# Shaping a minibinder against an acetyltransferase

The target was an acetyltransferase.

Target sequence: MRVLHIAAGKYQEASVSLLQKGEWTGTLKKRFDFDWEKEEQYEVYKITVTGDNSIQGLMSLLTIAPELRLEIRLLESARENIGSAKVYDRIAGCLIAFACKLAFKRGFGGFVSLVPKTELIAHYIAKYNFFPQGKHLAIDGDASFTLITEYLENDSK

Starting binder, 64 residues: NTLEMNMARLERGYDTSKRIYGGSDRPVSDEEFEALMEKLRSLSGESEEKIAELAREIMRRLFR

Folding the sequences together gives this model.
Amino acid sequence: MRVLHIAAGKYQEASVSLLQKGEWTGTLKKRFDFDWEKEEQYEVYKITVTGDNSIQGLMSLLTIAPELRLEIRLLESARENIGSAKVYDRIAGCLIAFACKLAFKRGFGGFVSLVPKTELIAHYIAKYNFFPQGKHLAIDGDASFTLITEYLENDSK
Amino acid sequence: NTLEMNMARLERGYDTSKRIYGGSDRPVSDEEFEALMEKLRSLSGESEEKIAELAREIMRRLFR
């Protein structure tokens, strides 16, 4: 998977992995607004860029087995990746695509959901092709596979 | 209804599998899928957990 270093105009290799016990330090509070320590009971994933040891984004997942569904509880880019001075683009896209890949691997047909803030609903629909389903946005099937291709397989994009 | 939701999800998953793998490369044929769906339908009235477990196994078989 690759993220875009905006100032350099270059794609850089990235990886998503579980947040390790030693990484639950107070240094996360310097770079993230959510209280990620409260998410320790869930599967928390980090995204890192090759050659940069800094955690660039975080995502917590909850399995809802009766509905064959992965719920994204929280998704947050590091402060340096938000706003006009954004260092890396595609952080959220890579994390969401990784969740879609897990949802295929776990037999959920790529079914991923989240409950966004009201002002972000249109963004998730337009950028990632989520669809409304009750109180949450969801994605599965072809749309989830498209995100995996776009963000994880790095084909000329 | 959990059974109806799982069956709808499996139909969508099957359509996706057909588009990814094409005809002869598919892990599950049309006939095999119909048989698996009938097996899932036979669990009508069973627990949500039992229905979801079979649906998950079917969905996993649809993809390599």

All structures and binding effects here were predicted by computation, and none is an experimental finding.

## 1. R to L at position 60

The first candidate changed R to L at position 60, in the binder's third helix, where the arginine only grazed the target's K105, R106 and G107. With this change, the binder ended up with far better predicted binding, and it became the baseline.

L60 settled against target G107. Glycine has no side chain, so a leucine can lie close to its backbone. Removing a positive charge from beside a lysine and an arginine may also have helped.

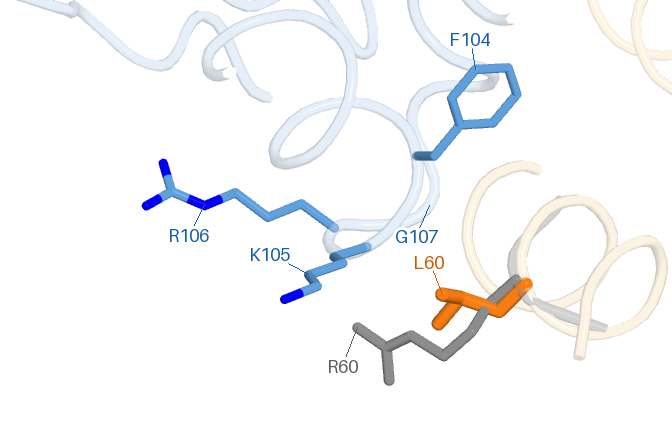
R to L at position 60 near target F104, K105, R106 and G107, with the old side chain in gray, the new one in orange and the target in blue. Here and below, any dashes link polar atoms that lie close in one sampled model; only those that persist from model to model count as bonds in the text.

## 2. A to V at position 55, R to A at position 56

Both changes sat in helix 3. A55 had lightly brushed target L68, while R56 lay against L68, G107 and F108. The pair appeared to leave predicted affinity lower, and the baseline stayed.

The binder shifted on the target. V55 met L68 and A56 faced A65 and P66. Helix 1 made new contacts with L68, F104 and F145, but the salt bridge from binder R12 to target D140 was among the losses. Shortening residue 56 may have removed a support for the original placement, though the valine could share the blame.

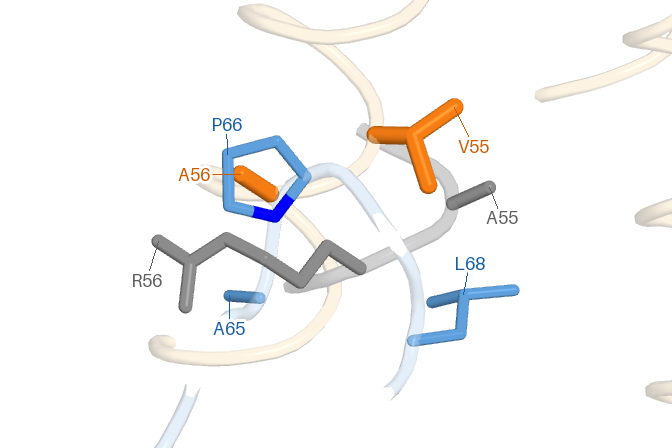
R to A at position 56 and A to V at position 55 near target A65, P66 and L68, with the old binder laid onto the new pose.

## 3. I to V at position 20, L to Y at position 60

Binder I20, in helix 1, rested on target F145, and L60 on target G107. In the variant with valine and tyrosine at these positions, predicted recognition of the target was much poorer, so neither was kept.

The binder could not be placed reliably. Valine might fall short of F145 and tyrosine might crowd G107, but the two effects could not be separated.

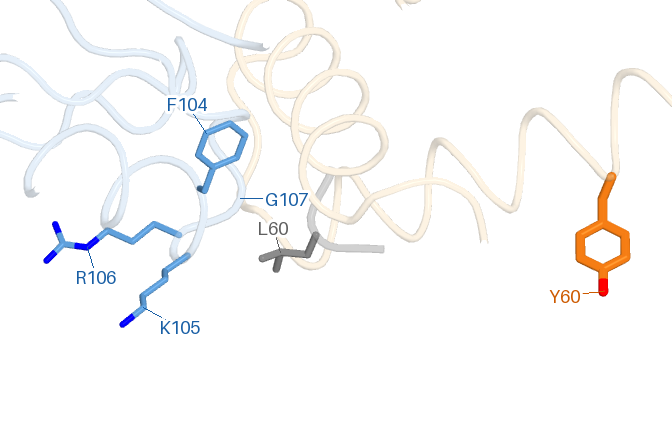
L to Y at position 60 near target F104, K105, R106 and G107, with the variant laid onto the earlier design's pose.

## 4. E to D at position 11

E11, in the binder's first helix, had no consistent contact with the target. Against the baseline, shortening it to aspartate sharply lowered predicted affinity, and the change was dropped.

No dependable bound arrangement emerged, and no direct contact explained why. Aspartate favors helices less than glutamate does, so it may have unsettled the helix that presents R9 and R12 to the target.

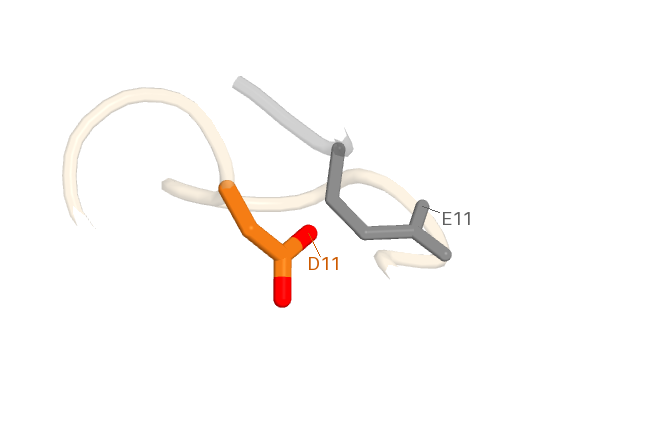
E to D at position 11, with no target residue close enough to draw.

## 5. R to A at position 12

Binder R12 reached from helix 1 to form a salt bridge with target D140. Computed against the baseline, alanine here was negative for binding, and the arginine stayed.

A12 made no lasting contact. Since this change came alone, the lost charge pair was the likely cause: a methyl group can neither reach D140 nor complement its charge.

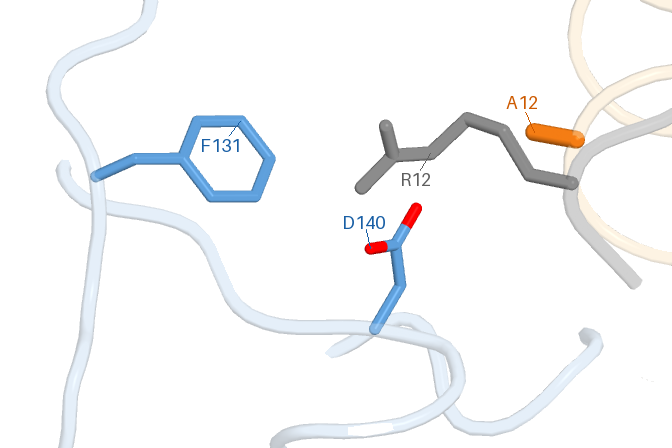
R to A at position 12 near target F131 and D140.

## 6. E to D at position 48, F to L at position 63

E48, in helix 3, had no regular partner on the target, while F63, in the binder's tail, leaned on target F104. The computation for this pair gave much weaker binding, and both were discarded.

D48 stayed clear of the target, L63 still met F104, and binder M5 picked up target E67. These contacts did not explain the drop. Losing an aromatic pairing or weakening the helix with aspartate were both plausible.

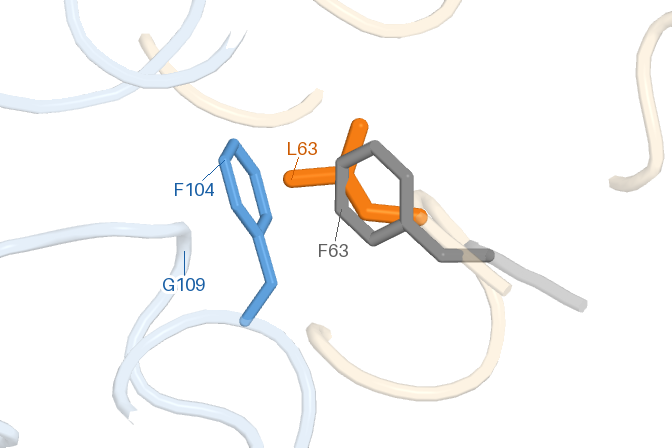
F to L at position 63 near target F104 and G109.

## 7. I to F at position 20

This candidate altered only I20, the binder's contact with target F145. With phenylalanine there, the binder ended up far worse in predicted binding, and the baseline held.

F20 still touched F145, so the loss was not a matter of a missing partner. The larger, flatter ring may simply have fitted less well than branched isoleucine. An aromatic residue on the target does not always call for another opposite it.

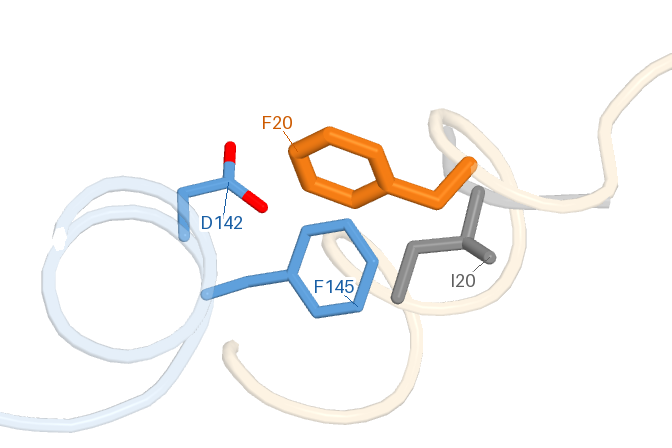
I to F at position 20 near target D142 and F145.

## 8. L to V at position 60

Binder L60, lying against target G107, was changed to a smaller hydrophobic residue. Valine seemed to leave predicted affinity lower, so leucine remained.

V60 hardly reached G107, and binder A52 lost its contact with target P66. The site apparently needed leucine's length as well as its nonpolar character.

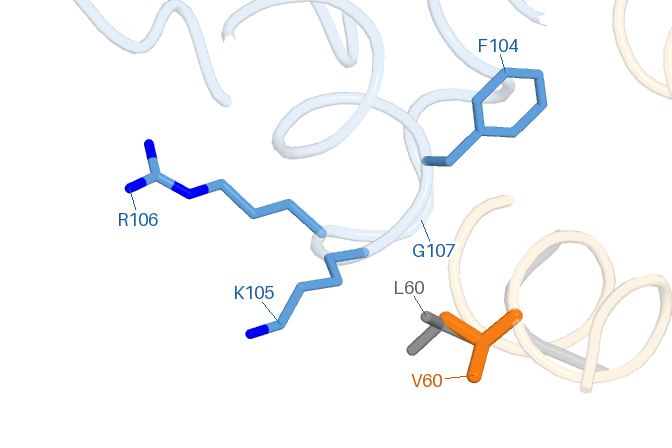
L to V at position 60 near target F104, K105, R106 and G107.

## 9. R to N at position 12, I to L at position 20

These changes involved two helix 1 contacts, R12 with target D140 and I20 with target F145. In this variant, modelled recognition of the target was far poorer, and it was set aside.

The prediction settled on no trustworthy placement. Short, neutral asparagine cannot form a salt bridge, which fitted the earlier loss with alanine at position 12. Whether leucine added to the damage was unresolved.

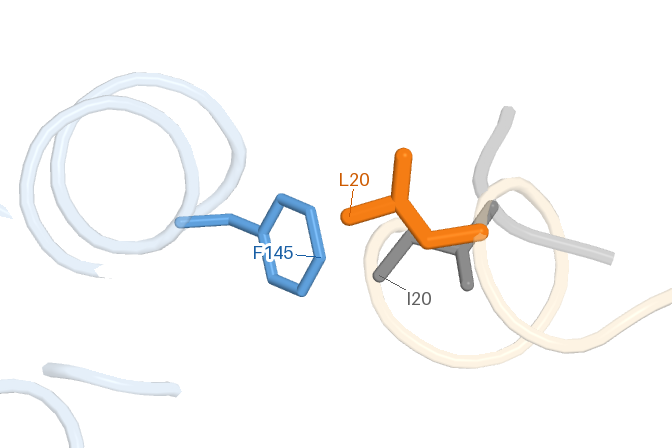
I to L at position 20 near target F145.

## 10. R to Q at position 19, L to F at position 60

Binder R19, in helix 1, lay along target D142 and formed a salt bridge with it, while L60 covered target G107. Relative to the baseline, the two changes greatly lowered predicted affinity and were not kept.

Q19 only skimmed D142, and F60 made just glancing contact with K105 and G107. Both a charge pair and a close fit had gone, and either could have driven the result.

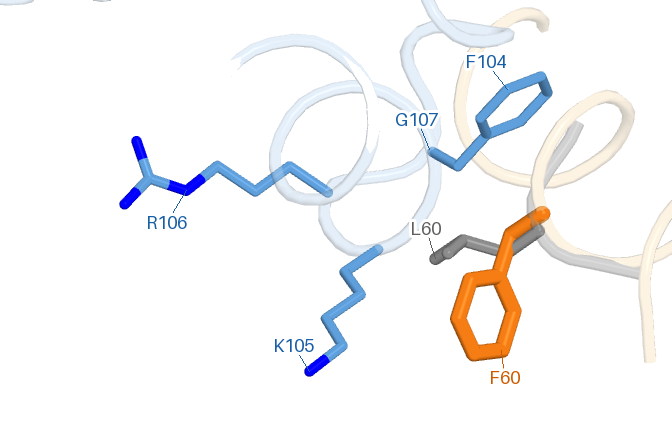
L to F at position 60 near target F104, K105, R106 and G107.

## 11. M to Y at position 5

M5, near the start of the binder's first helix, had no stable contact with the target. Compared with the baseline, tyrosine here was computed to be positive for binding, and this candidate became the new baseline.

Y5 lay against target E67 and hydrogen bonded to its backbone. Binder E48 also reached target P66, although binder T16 lost its hydrogen bonds to D142. Tyrosine offers both a broad ring and a polar tip, which probably let it extend the interface.

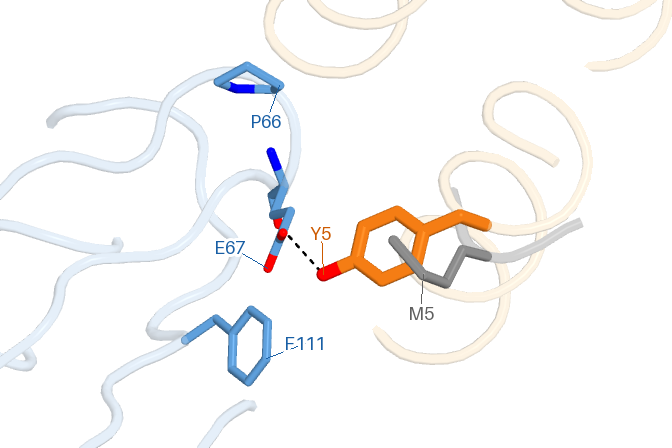
M to Y at position 5 near target P66, E67 and F111.

## 12. T to A at position 16, R to Q at position 56

In helix 1, T16 touched target G141 and D142. In helix 3, R56 contacted L68, R106, G107 and F108 and hydrogen bonded to the R106 backbone. Tighter binding was computed for the pair, and both changes entered the baseline.

A16 kept the G141 contact. Q56 preserved the backbone hydrogen bond and still lay against L68, G107 and F108. Binder I20 gained target D142, and F63 gained G109. Glutamine may have done arginine's job without placing a positive charge near R106, and small, helix-friendly alanine may have allowed a closer approach. Neither change was tested alone.

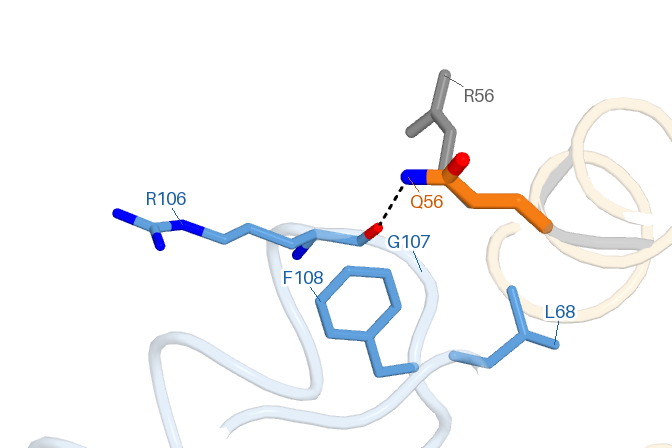
R to Q at position 56 near target L68, R106, G107 and F108.

## 13. R to N at position 19, Q to M at position 56

Binder R19 held the salt bridge to target D142, and Q56 the hydrogen bond to the target's R106 backbone. With both replaced, the binder ended up with much worse predicted binding, and the baseline was retained.

Its position on the target became uncertain. Asparagine lacks the charge for the salt bridge and methionine lacks a side-chain hydrogen bond donor, so each helix may have lost a polar anchor.

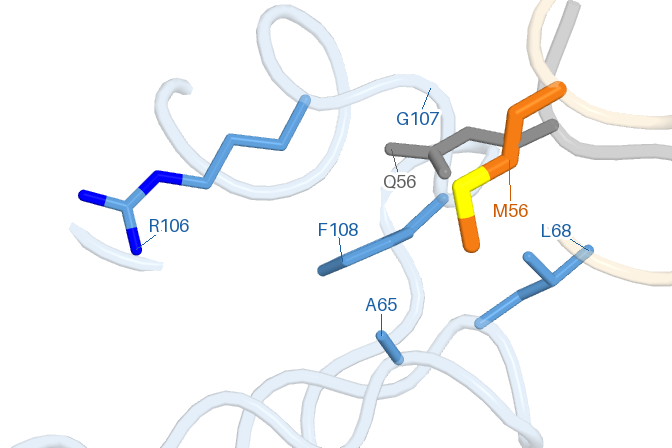
Q to M at position 56 near target A65, L68, R106, G107 and F108, with the variant laid onto the earlier design's pose.

## 14. Y to W at position 5, M to V at position 59

Binder Y5 touched target E67 and bonded to its backbone, while M59, in helix 3, stretched across target G107, F108 and G109. These changes appeared to leave predicted affinity far lower, and neither was carried forward.

W5 contacted E67 and F111 but lacked the hydrogen bond, and V59 no longer reached G109. Binder R9 gained a hydrogen bond to the F108 backbone. The missing hydroxyl, the shorter reach or both may have outweighed those additions.

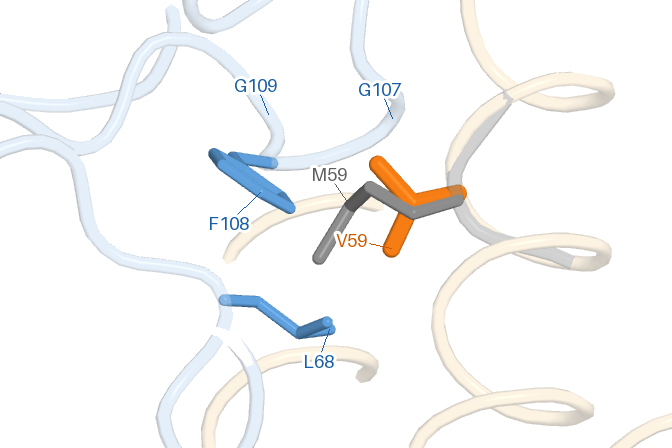
M to V at position 59 near target L68, G107, F108 and G109.

## 15. A to V at position 52

A52, in the binder's third helix, sat against target P66. In the valine variant, predicted recognition of the target was essentially intact, and the baseline kept its alanine.

V52 touched both P66 and L68. Binder R9 traded a salt bridge with D140 for hydrogen bonds to the backbone of E67, L68 and F108, while E48 lost P66 and Q56 lost F108. The gains and losses seemed to cancel.

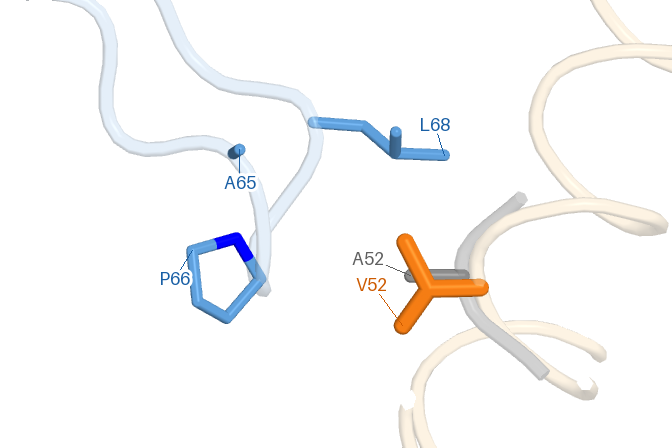
A to V at position 52 near target A65, P66 and L68.

## 16. G to D at position 13, E to D at position 48

Binder G13, in helix 1, had no persistent target contact, and E48 by now touched target P66. Set against the baseline, the two aspartates steeply lowered predicted affinity and were rejected.

D13 brought a negative charge close to target D140, and binder R9 lost its salt bridge there, bonding to the target backbone instead. D48 and A52 both lost P66. Repulsion was a likely contributor, but D48 had also appeared in candidate 6 and remained a suspect.

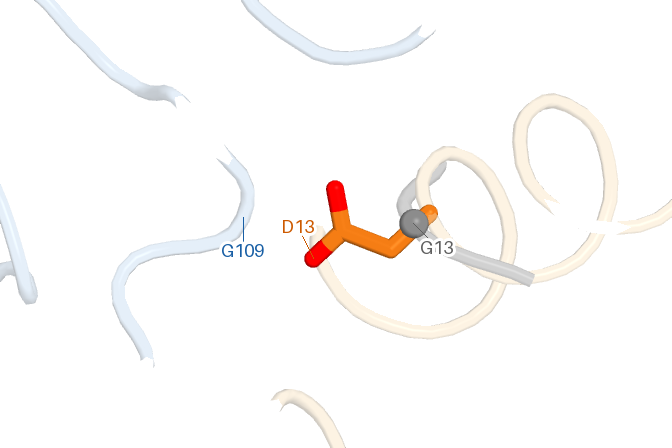
G to D at position 13 near target G109.

## 17. S to T at position 24

S24 lay in a binder loop and made no regular contact with the target. Computed against the baseline, threonine was about flat for binding, and serine was kept.

T24 did not engage the target either. The loop apparently had room for an extra methyl group but gained nothing from it.

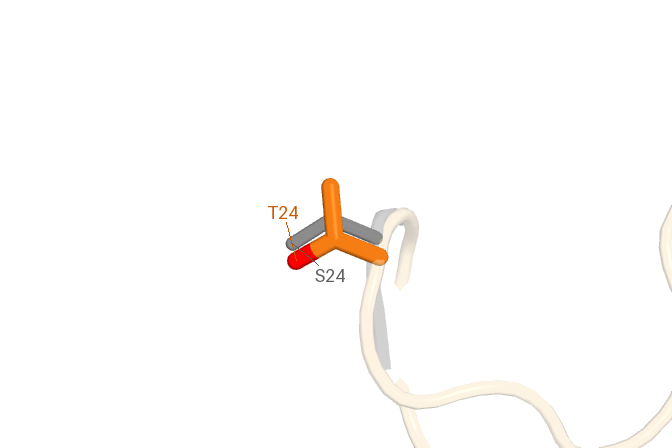
S to T at position 24, with no target residue close enough to draw.

## 18. L to T at position 54

L54, in the binder's third helix, had no sustained contact with the target. Much weaker binding was computed for threonine here, and the baseline stood.

T54 also stayed off the target, yet binder I20 lost D142, E48 and A52 lost P66, and R9 gained contacts with E67 and L68. The effect was evidently indirect. Leucine may have supported the binder's own core, a role that smaller, polar threonine would fill poorly.

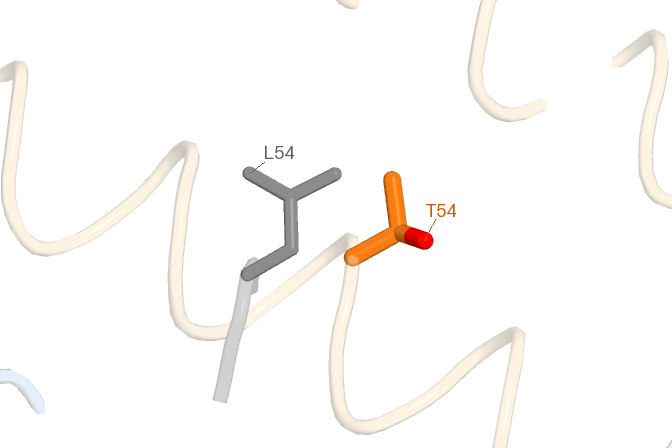
L to T at position 54, with no target residue close enough to draw.

## The final design

The best design was candidate 12, which carried M to Y at position 5, T to A at position 16, R to Q at position 56 and R to L at position 60. Its predicted binding was far better than that of the starting binder, and its interface was modelled with confidence.

Final binder: NTLEYNMARLERGYDASKRIYGGSDRPVSDEEFEALMEKLRSLSGESEEKIAELAQEIMLRLFR

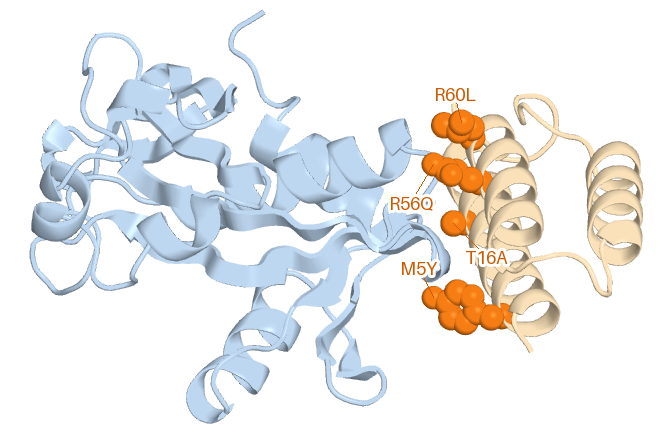
The whole final complex, with the target in pale blue, the binder in pale orange and the side chains that differ from the start as orange spheres.

## What this target wants from a binder

On helix 1, the predictions favored positive charge facing the target's acidic residues: R9 and R12 at D140, and R19 at D142. The evidence was most direct for R12, since R19 was only changed in pairs and R9 was never changed. They also favored tyrosine at position 5 for the E67 backbone and isoleucine at position 20 against F145. A small alanine at position 16 sat against G141.

On helix 3, they favored close cover of the target's G107 to G109 loop, with leucine at position 60, a long methionine at 59, and a residue at 56 able to hydrogen bond to the R106 backbone. Glutamine served there, though its benefit was seen only together with A16. E48 and a small residue at 52, either alanine or valine, suited the area around P66, while binder F63 covered target F104 and G109.

The predictions argued against phenylalanine at position 20, valine at 60 and the loss of R12. With less certainty, because those changes came in pairs, they also disfavored aromatic rings at 60, aspartate at 48 and negative charge near target D140. Finally, they favored keeping the binder's E11 and L54, where substitutions cost much predicted affinity even though neither residue steadily touched the target.